# Designing a minibinder against an NADH:flavin oxidoreductase/NADH oxidase N-terminal domain

The target is an NADH:flavin oxidoreductase/NADH oxidase N-terminal domain-containing protein from fabids.

Target sequence: MELIDRIEVADFTPPRRLRIEEIPQIVNDFRLAARNAIEAGFDGVEIHGAHGYLIDQFMKDQVNDQTDQYGGSLENRCRFALEIVEAISNEIGADRVGIRLSPFANYMQSEDSNPEALGLYMAKSLNKYEILYCHMVEPRMKTVGEKSESSQSCGNEKGF

Starting minibinder, the first parent sequence: MKKLTEEELMKRVDKAMKAVKILIKMNKKIRDDNNDDDDIKILKLIRKQVYKVLKGGSGFFSVN

Predicted complex (target, then binder):
């Protein structure tokens, strides 16, 4: 089913700007979806924080135009993603949670002005939740370096 | 991998469908310009998740 992932990234209408009062329900929707997935027999949940999806758009300063505590500073822009990580981890156990991030990607015009700082901030922030893995997806084709980089977690690997 | 009874399979399918429906409803609410082509793509995603459950339901579920 690899074509479905490609279709999802390329073909969906971009999300709109969210009102702050909508965010708690959206975080709750992610939590409930994760619970139902575990009850369906899945081993865990991967949070899709990459490739221009909603969570990715909140983190990227060239897309996120929120004027509340979910926009502006790096801390604020990452707040949405981390609240979802926390909600899902509390619901199903952090050892069943992974996240996929693409700080260097620009899919669906979701781009950041300082992707190294974004990636580092998320890696450091995710450590406290002790989730199973964090996968940083490379933004472009690389020959040798991609294999080495993509095989390592974003700081959730052994004792980081 | 253990074979599932029909009852166990149906319960798993119901839960997988609920997880997908929650995400579909959320995604439709957060877009200003919903169109019918997005509905077709969402139905294809549902099919992918149902096939996973029918095969014994292993691996990670993607929330997006």
């Amino acid at each position: 089913m690899e074509l479905i992932d490609r279709i999802e990234v390329a073909d969906f209408t971009p999300p709109r700007r969210l009102r702050i009062e909508e965010i708690p329900q959206i975080v709750n929707d992610f939590r409930l979806a994760a619970r139902n997935a575990i009850e369906a027999g899945f081993d865990g949940v991967e949070i899709h924080g990459a490739h221009g999806y909603l969570i990715d758009q909140f983190m990227k300063d060239q897309v996120n135009d929120q004027t509340d505590q979910y926009g502006g500073s790096l801390e604020n822009r990452c707040r949405f993603a981390l609240e979802i990580v926390e909600a899902i981890s509390n619901e199903i156990g952090a050892d069943r949670v992974g996240i996929r991030l693409s700080p260097f990607a620009n899919y669906m015009q979701s781009e950041d002005s300082n992707p190294e700082a974004l990636g580092l901030y998320m890696a450091k922030s995710l450590n406290k939740y002790e989730i199973l893995y964090c996968h940083m997806v490379e933004p472009r084709m690389k020959t040798v370096g991609e294999k080495s980089e993509s095989s390592q977690s974003c700081g959730n690997e052994k004792g980081f | 991998m253990k074979k599932l009874t029909e009852e166990e399979l149906m319960k798993r399918v119901d839960k997988a469908m609920k997880a997908v429906k929650i995400l579909i409803k959320m995604n439709k609410k957060i877009r200003d310009d919903n169109n019918d082509d997005d509905d077709i793509k969402i139905l294809k995603l549902i099919r992918k998740q149902v096939y996973k459950v029918l095969k014994g339901g292993s691996g990670f579920f993607s929330v997006n």

The structures and the binding outcomes below all come from computation; none has been measured.

## Helix faces and the edge strand

Round 1 makes three changes: I22M in helix 1, D38M in the loop between the helices, and I42F in helix 2. Predicted affinity is much lower, and the parent sequence stays. I22 touches the target's D29, L32 and A33; M22 loses A33. D38 gives up its hydrogen bond to T13, though M38 still touches F12, and F42 loses the contact I42 had with that same F12. Losing a polar partner at T13 may contribute, but the three changes cannot be separated.

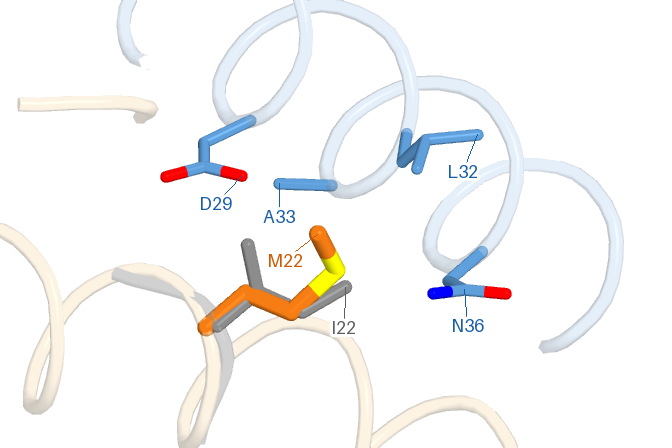
Close-up of I22M, with the old side chain in gray, the new one in orange and the target's D29, L32, A33 and N36 in blue. Here and below, any dashes link polar atoms that lie close in one sampled model; a bond that most other predictions lack is treated as absent in the text.

Round 2 changes V53I in helix 2 and S62T in the strand. Predicted affinity is higher, so both changes carry forward into a new parent sequence. I53 keeps V53's contact with the target's F42. S62 only grazes E46 and H48, while T62 settles against H48. The binder also shifts, bringing I46 against I7 and L54 against G41 and F42. Slightly larger side chains at both positions may fill space better, though the shift blurs their separate effects.

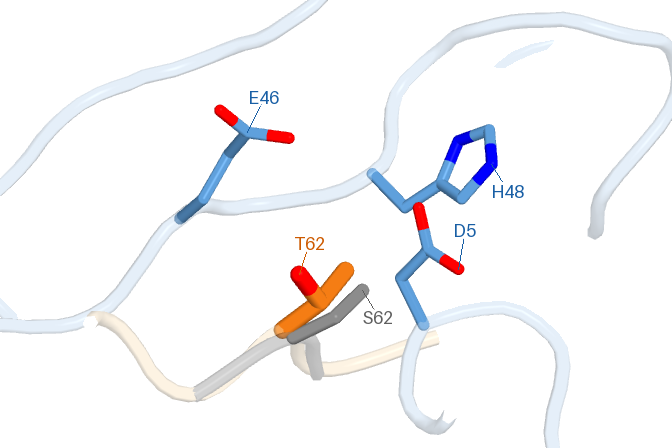
Close-up of S62T beside the target's D5, E46 and H48.

Round 3 changes I22V in helix 1, with I46M and L54Y in helix 2. Predicted affinity is much lower, and the parent sequence stays. V22 keeps the target's D29 and A33 but loses L32. M46 no longer reaches I7, and Y54 drops both G41 and F42. The likely problem is lost hydrophobic cover, spread over three positions. A new salt bridge from K29 to the target's D29 does not make up for it.

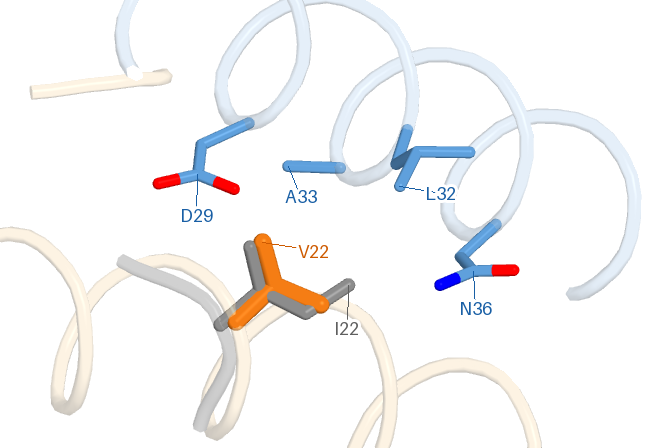
Close-up of I22V beside the target's D29, L32, A33 and N36.

## The loop at position 60 and the end of helix 1

Round 4 pairs I42L in helix 2 with F60W in the loop leading into the strand. Predicted affinity is much lower, and the parent sequence stays. L42 gains the target's F12, which I42 does not hold in this parent. W60 adds E46, R96 and V97 but lets go of D43. Meanwhile the binder shifts, and I46 and L54 lose their contacts with I7, G41 and F42. That loss on helix 2 may outweigh the broader aromatic contact.

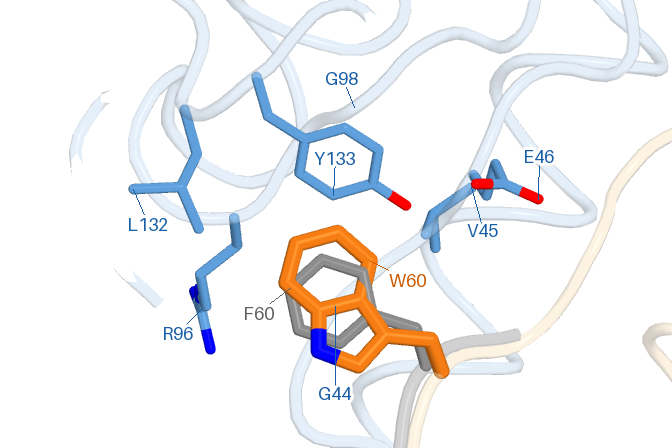
Close-up of F60W beside the target's G44, V45, E46, R96, G98, L132 and Y133.

Round 5 changes I30V near the end of helix 1 and V50H in helix 2. Predicted affinity is lower, and the parent sequence stays. V30 keeps its backbone hydrogen bond with the target's R16 and its contacts with L18, I26 and L54, but loses P15. H50 now rests against F42, which V50 only grazes. The shorter V30 side chain may cover less, while helix 2 again loses the contacts made by I46 and L54.

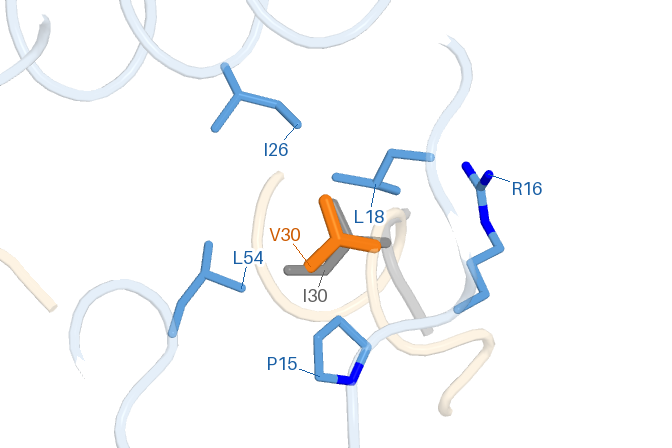
Close-up of I30V beside the target's P15, R16, L18, I26 and L54.

Round 6 combines R31Y at the end of helix 1 with F60W in the loop. Predicted affinity is about the same, and the parent sequence stays. Y31 trades R31's hydrogen bond to the backbone of the target's T13 for one to Q57, still touching T13 and P15. W60 keeps D43, G44 and V45, adds M1, R96 and V97, and pairs its backbone with E2. Elsewhere I30 loses its backbone hydrogen bond with R16, so gains and losses may roughly cancel.

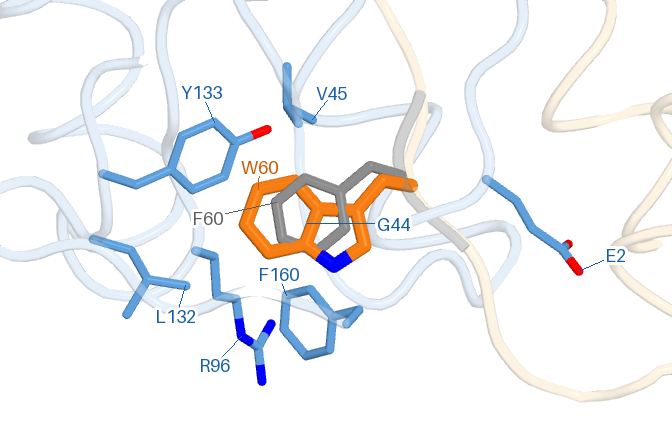
Close-up of F60W beside the target's E2, G44, V45, R96, L132, Y133 and F160.

Round 7 changes V20A in helix 1, D33N in the loop and I42K in helix 2. Predicted affinity is about the same, and the parent sequence stays. A20 loses V20's contact with the target's I7. N33 removes a negative charge that sits near D11, and K42 forms a salt bridge with that same D11. Better charge matching may offset the smaller side chain at position 20.

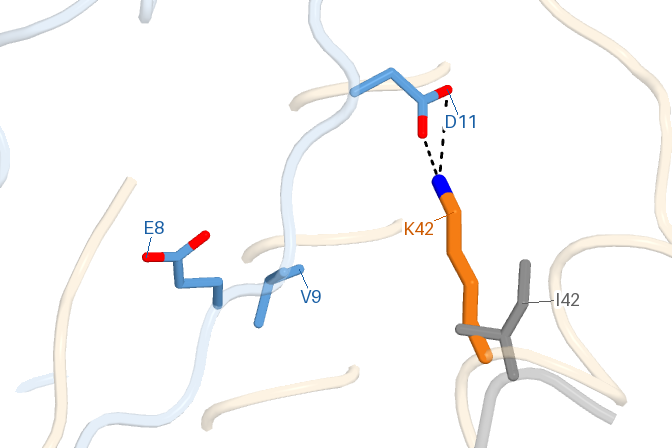
Close-up of I42K beside the target's E8, V9 and D11.

## The strand and its neighbors

Round 8 changes K18W in helix 1, with T62L and N64Y in the strand. Predicted affinity is much lower, and the parent sequence stays. W18 rests against the target's N36, which K18 only grazes. L62 adds E46 to H48, and Y64 keeps H48 and Y53. The changed positions therefore lose nothing, and their contacts do not explain the result. The binder shifts, however, and L23, I46 and L54 lose contacts with F30, I7 and G41.

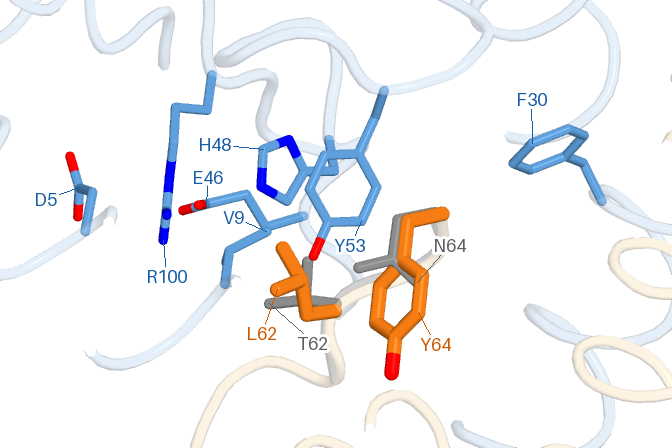
Close-up of N64Y and T62L beside the target's D5, V9, F30, E46, H48, Y53 and R100.

Round 9 changes K18R in helix 1 and F61Y in the strand. Predicted affinity is lower, and the parent sequence stays. R18 still only grazes the target's N36. Y61 keeps A37, F42 and the backbone pairing with G44 and E46, but loses I4. The added hydroxyl may suit this mostly hydrophobic pocket poorly. K29 also loses its backbone hydrogen bond to R16.

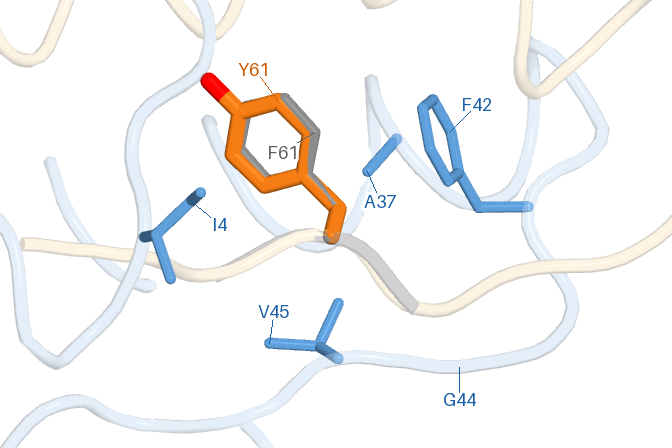
Close-up of F61Y beside the target's I4, A37, F42, G44 and V45.

Round 10 changes I22L in helix 1 and F60T in the loop. Predicted affinity is much lower, and the parent sequence stays. L22 keeps the target's L32 and A33 but loses D29. F60 covers D43, G44, V45, L132 and Y133; T60 holds only V45 and gains E46. Replacing an aromatic ring with a small polar side chain probably uncovers much of this patch, though I22L may share the cost.

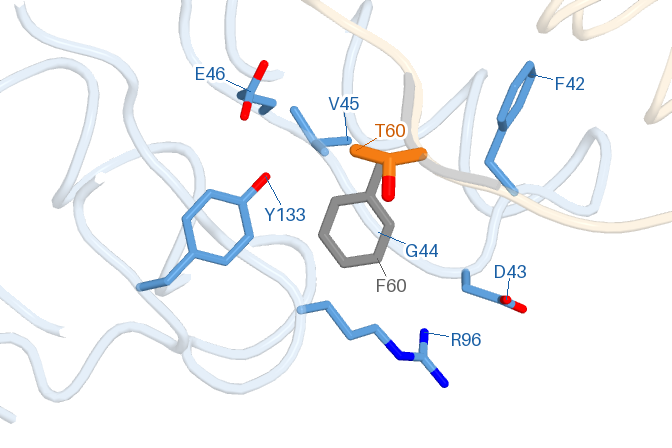
Close-up of F60T beside the target's F42, D43, G44, V45, E46, R96 and Y133.

Round 11 changes A16F in helix 1, D32E in the loop after it and G59H just before the strand. Predicted affinity is much lower, and the parent sequence stays. F16 gains the target's I7, A37, A40 and F42. E32 keeps the salt bridge with R16, and H59 keeps its backbone bonds to D43 while adding D5 and F42. These local gains do not account for the drop. Bulk at positions 16 and 59 may disturb its surroundings, since V63 loses V45 and L54 loses G41.

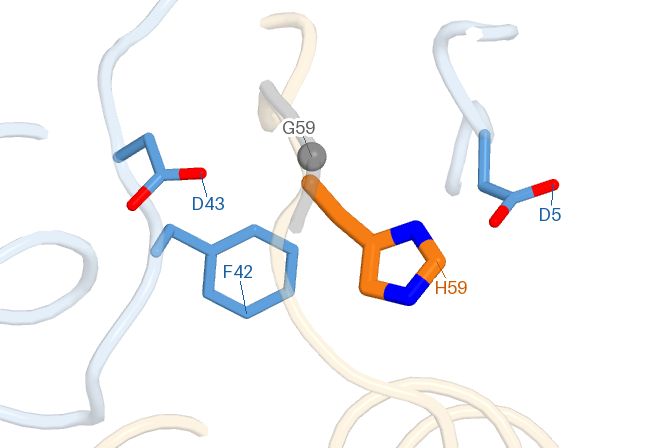
Close-up of G59H beside the target's D5, F42 and D43.

Round 12 changes K29A in helix 1, with F61V and N64D in the strand. Predicted affinity is much lower, and the parent sequence stays. In the parent, K29's backbone bonds to the target's R16, F61 covers I4, A37 and F42, and N64 touches H48 and Y53. The model no longer places the new binder dependably, so its contacts cannot be read. Shrinking F61 may remove a hydrophobic anchor, but no single change can be blamed.

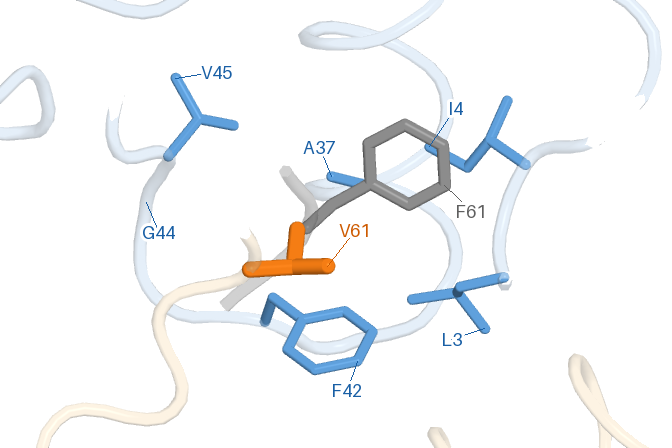
Close-up of F61V beside the target's L3, I4, A37, F42, G44 and V45.

## Loop contacts and the face of helix 1

Round 13 changes R31Y at the end of helix 1 and G59N before the strand. Predicted affinity is lower, and the parent sequence stays. Y31 keeps the hydrogen bond to the backbone of the target's T13 and adds P14 to its contacts with T13 and P15. N59 keeps one of G59's two backbone bonds to D43. Farther away, K15 loses its salt bridge with E39, which may matter more than the small changes near Y31.

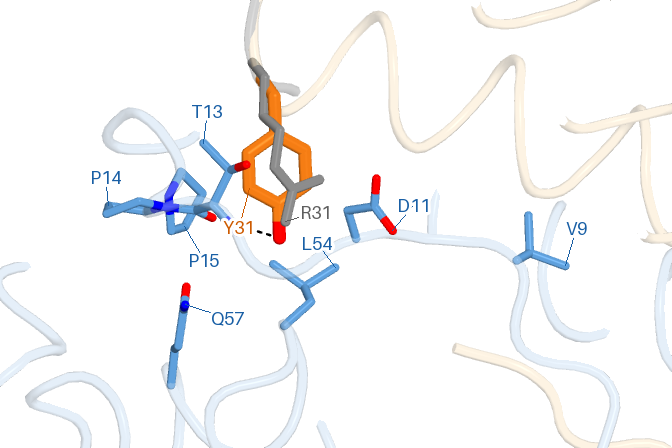
Close-up of R31Y beside the target's V9, D11, T13, P14, P15, L54 and Q57.

Round 14 changes I24M in helix 1, L45K in helix 2 and F60W in the loop. Predicted affinity is higher, and all three changes carry forward into a new parent sequence. M24 only grazes the target's V9, where I24 rested against I7. Position 45 has no steady target contact before or after. W60 keeps D43, G44, V45, L132 and Y133 and adds E46, R96 and V97. Its larger aromatic surface may help, but rounds 4 and 6 show that F60W does not guarantee a gain in other company.

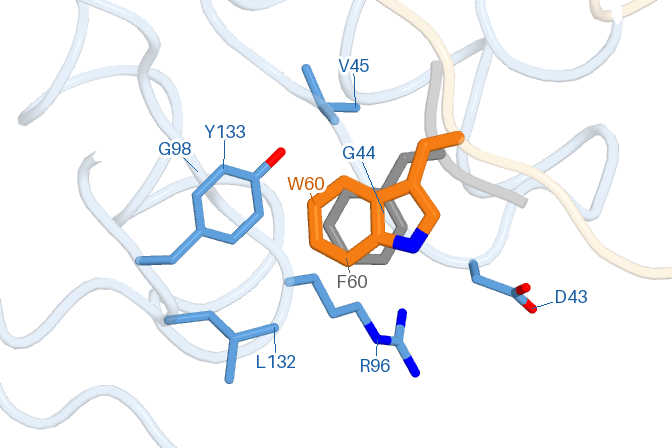
Close-up of F60W beside the target's D43, G44, V45, R96, G98, L132 and Y133.

Round 15 changes A19T in helix 1, W60Y in the loop and T62F in the strand. Predicted affinity is much lower, and the parent sequence stays. T19 keeps the target's A33 and adds a hydrogen bond to its backbone. Y60 gives up E46, R96 and V97, while F62 leaves H48 for E46 and R100. The smaller aromatic at 60 may cover too little, but S58 also loses its hydrogen bond to D43, and the changes remain entangled.

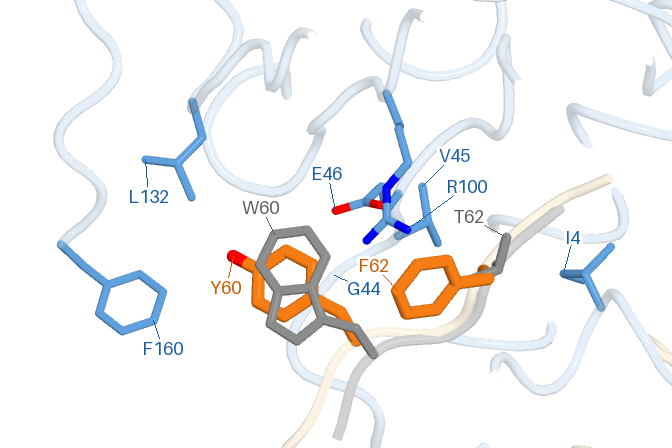
Close-up of W60Y and T62F beside the target's I4, G44, V45, E46, R100, L132 and F160.

Round 16 changes N27D in helix 1, L54S in helix 2 and F61I in the strand. Predicted affinity is much lower, and the parent sequence stays. D27 only grazes the target's A10, which N27 touches firmly. S54 loses A40 and G41 and merely brushes F42. I61 keeps F42 and the backbone pairing with G44 and E46 but loses I7 and A37. Less hydrophobic cover at 54 and 61 is a plausible cause, alongside K15's lost salt bridge with E39.

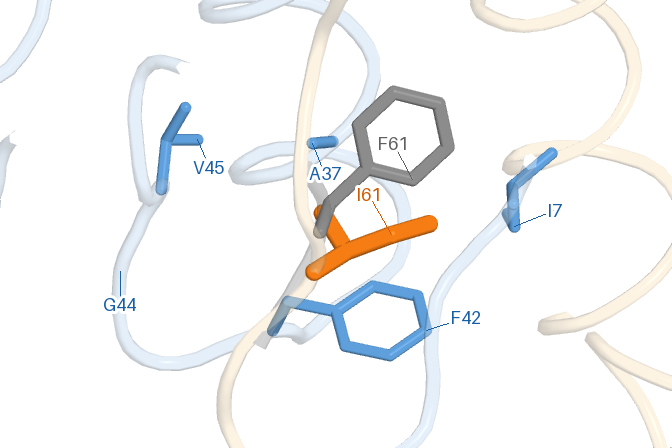
Close-up of F61I beside the target's I7, A37, F42, G44 and V45.

## What this target wants from a binder

The best design is the parent sequence set in round 14. It carries V53I, S62T, I24M, L45K and F60W, and its predicted affinity is much higher than the start's.

Final minibinder: MKKLTEEELMKRVDKAMKAVKILMKMNKKIRDDNNDDDDIKILKKIRKQVYKILKGGSGWFTVN

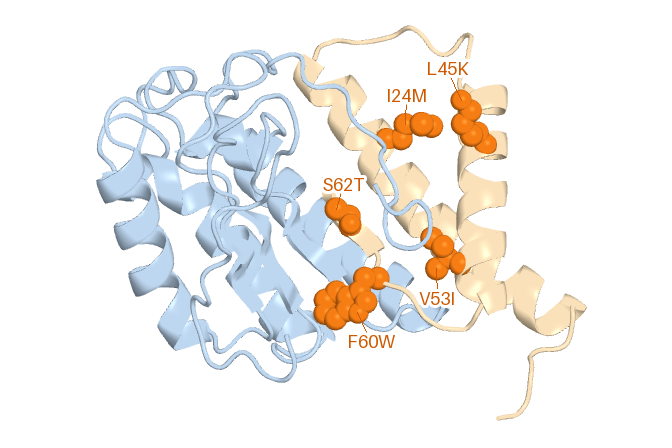
The whole final complex, with the target in pale blue, the binder in pale orange and the side chains that differ from the start shown as orange spheres.

The predictions favor a hydrophobic helix 1 face: I22, L23 and M26 against the target's D29, F30 and L32, and I30 among P15, L18, I26 and L54. Every replacement tried at I22 (M, V or L) comes with much lower predicted affinity, always beside other changes. Around this face, K15 pairs with the target's E39 and D32 with R16, so opposite charges are worth keeping there. At position 42, which has no steady contact in the final design, a lysine facing D11 is tolerated.

The strand needs its backbone pairing with the target's G44, E46 and H48, but pairing alone is not enough. At 61, phenylalanine is favored; tyrosine, valine and isoleucine all accompany losses. At 60, a broad aromatic is favored over threonine, and tryptophan appears in the best design, though its benefit depends on its partners. At 62, threonine against H48 is kept, while leucine and phenylalanine come with much lower predictions. At 59, glycine beside D43 is safer than histidine or asparagine.

On helix 2, I53 and L54 cover the target's F42, with L54 also reaching A40 and G41; tyrosine or serine at 54 loses most or all of that cover. The predictions advise against shrinking or adding polarity to these hydrophobic anchors, and against trusting a new local contact when others slip away. Because every round combines changes, these remain preferences for whole sets, not proven effects of single residues.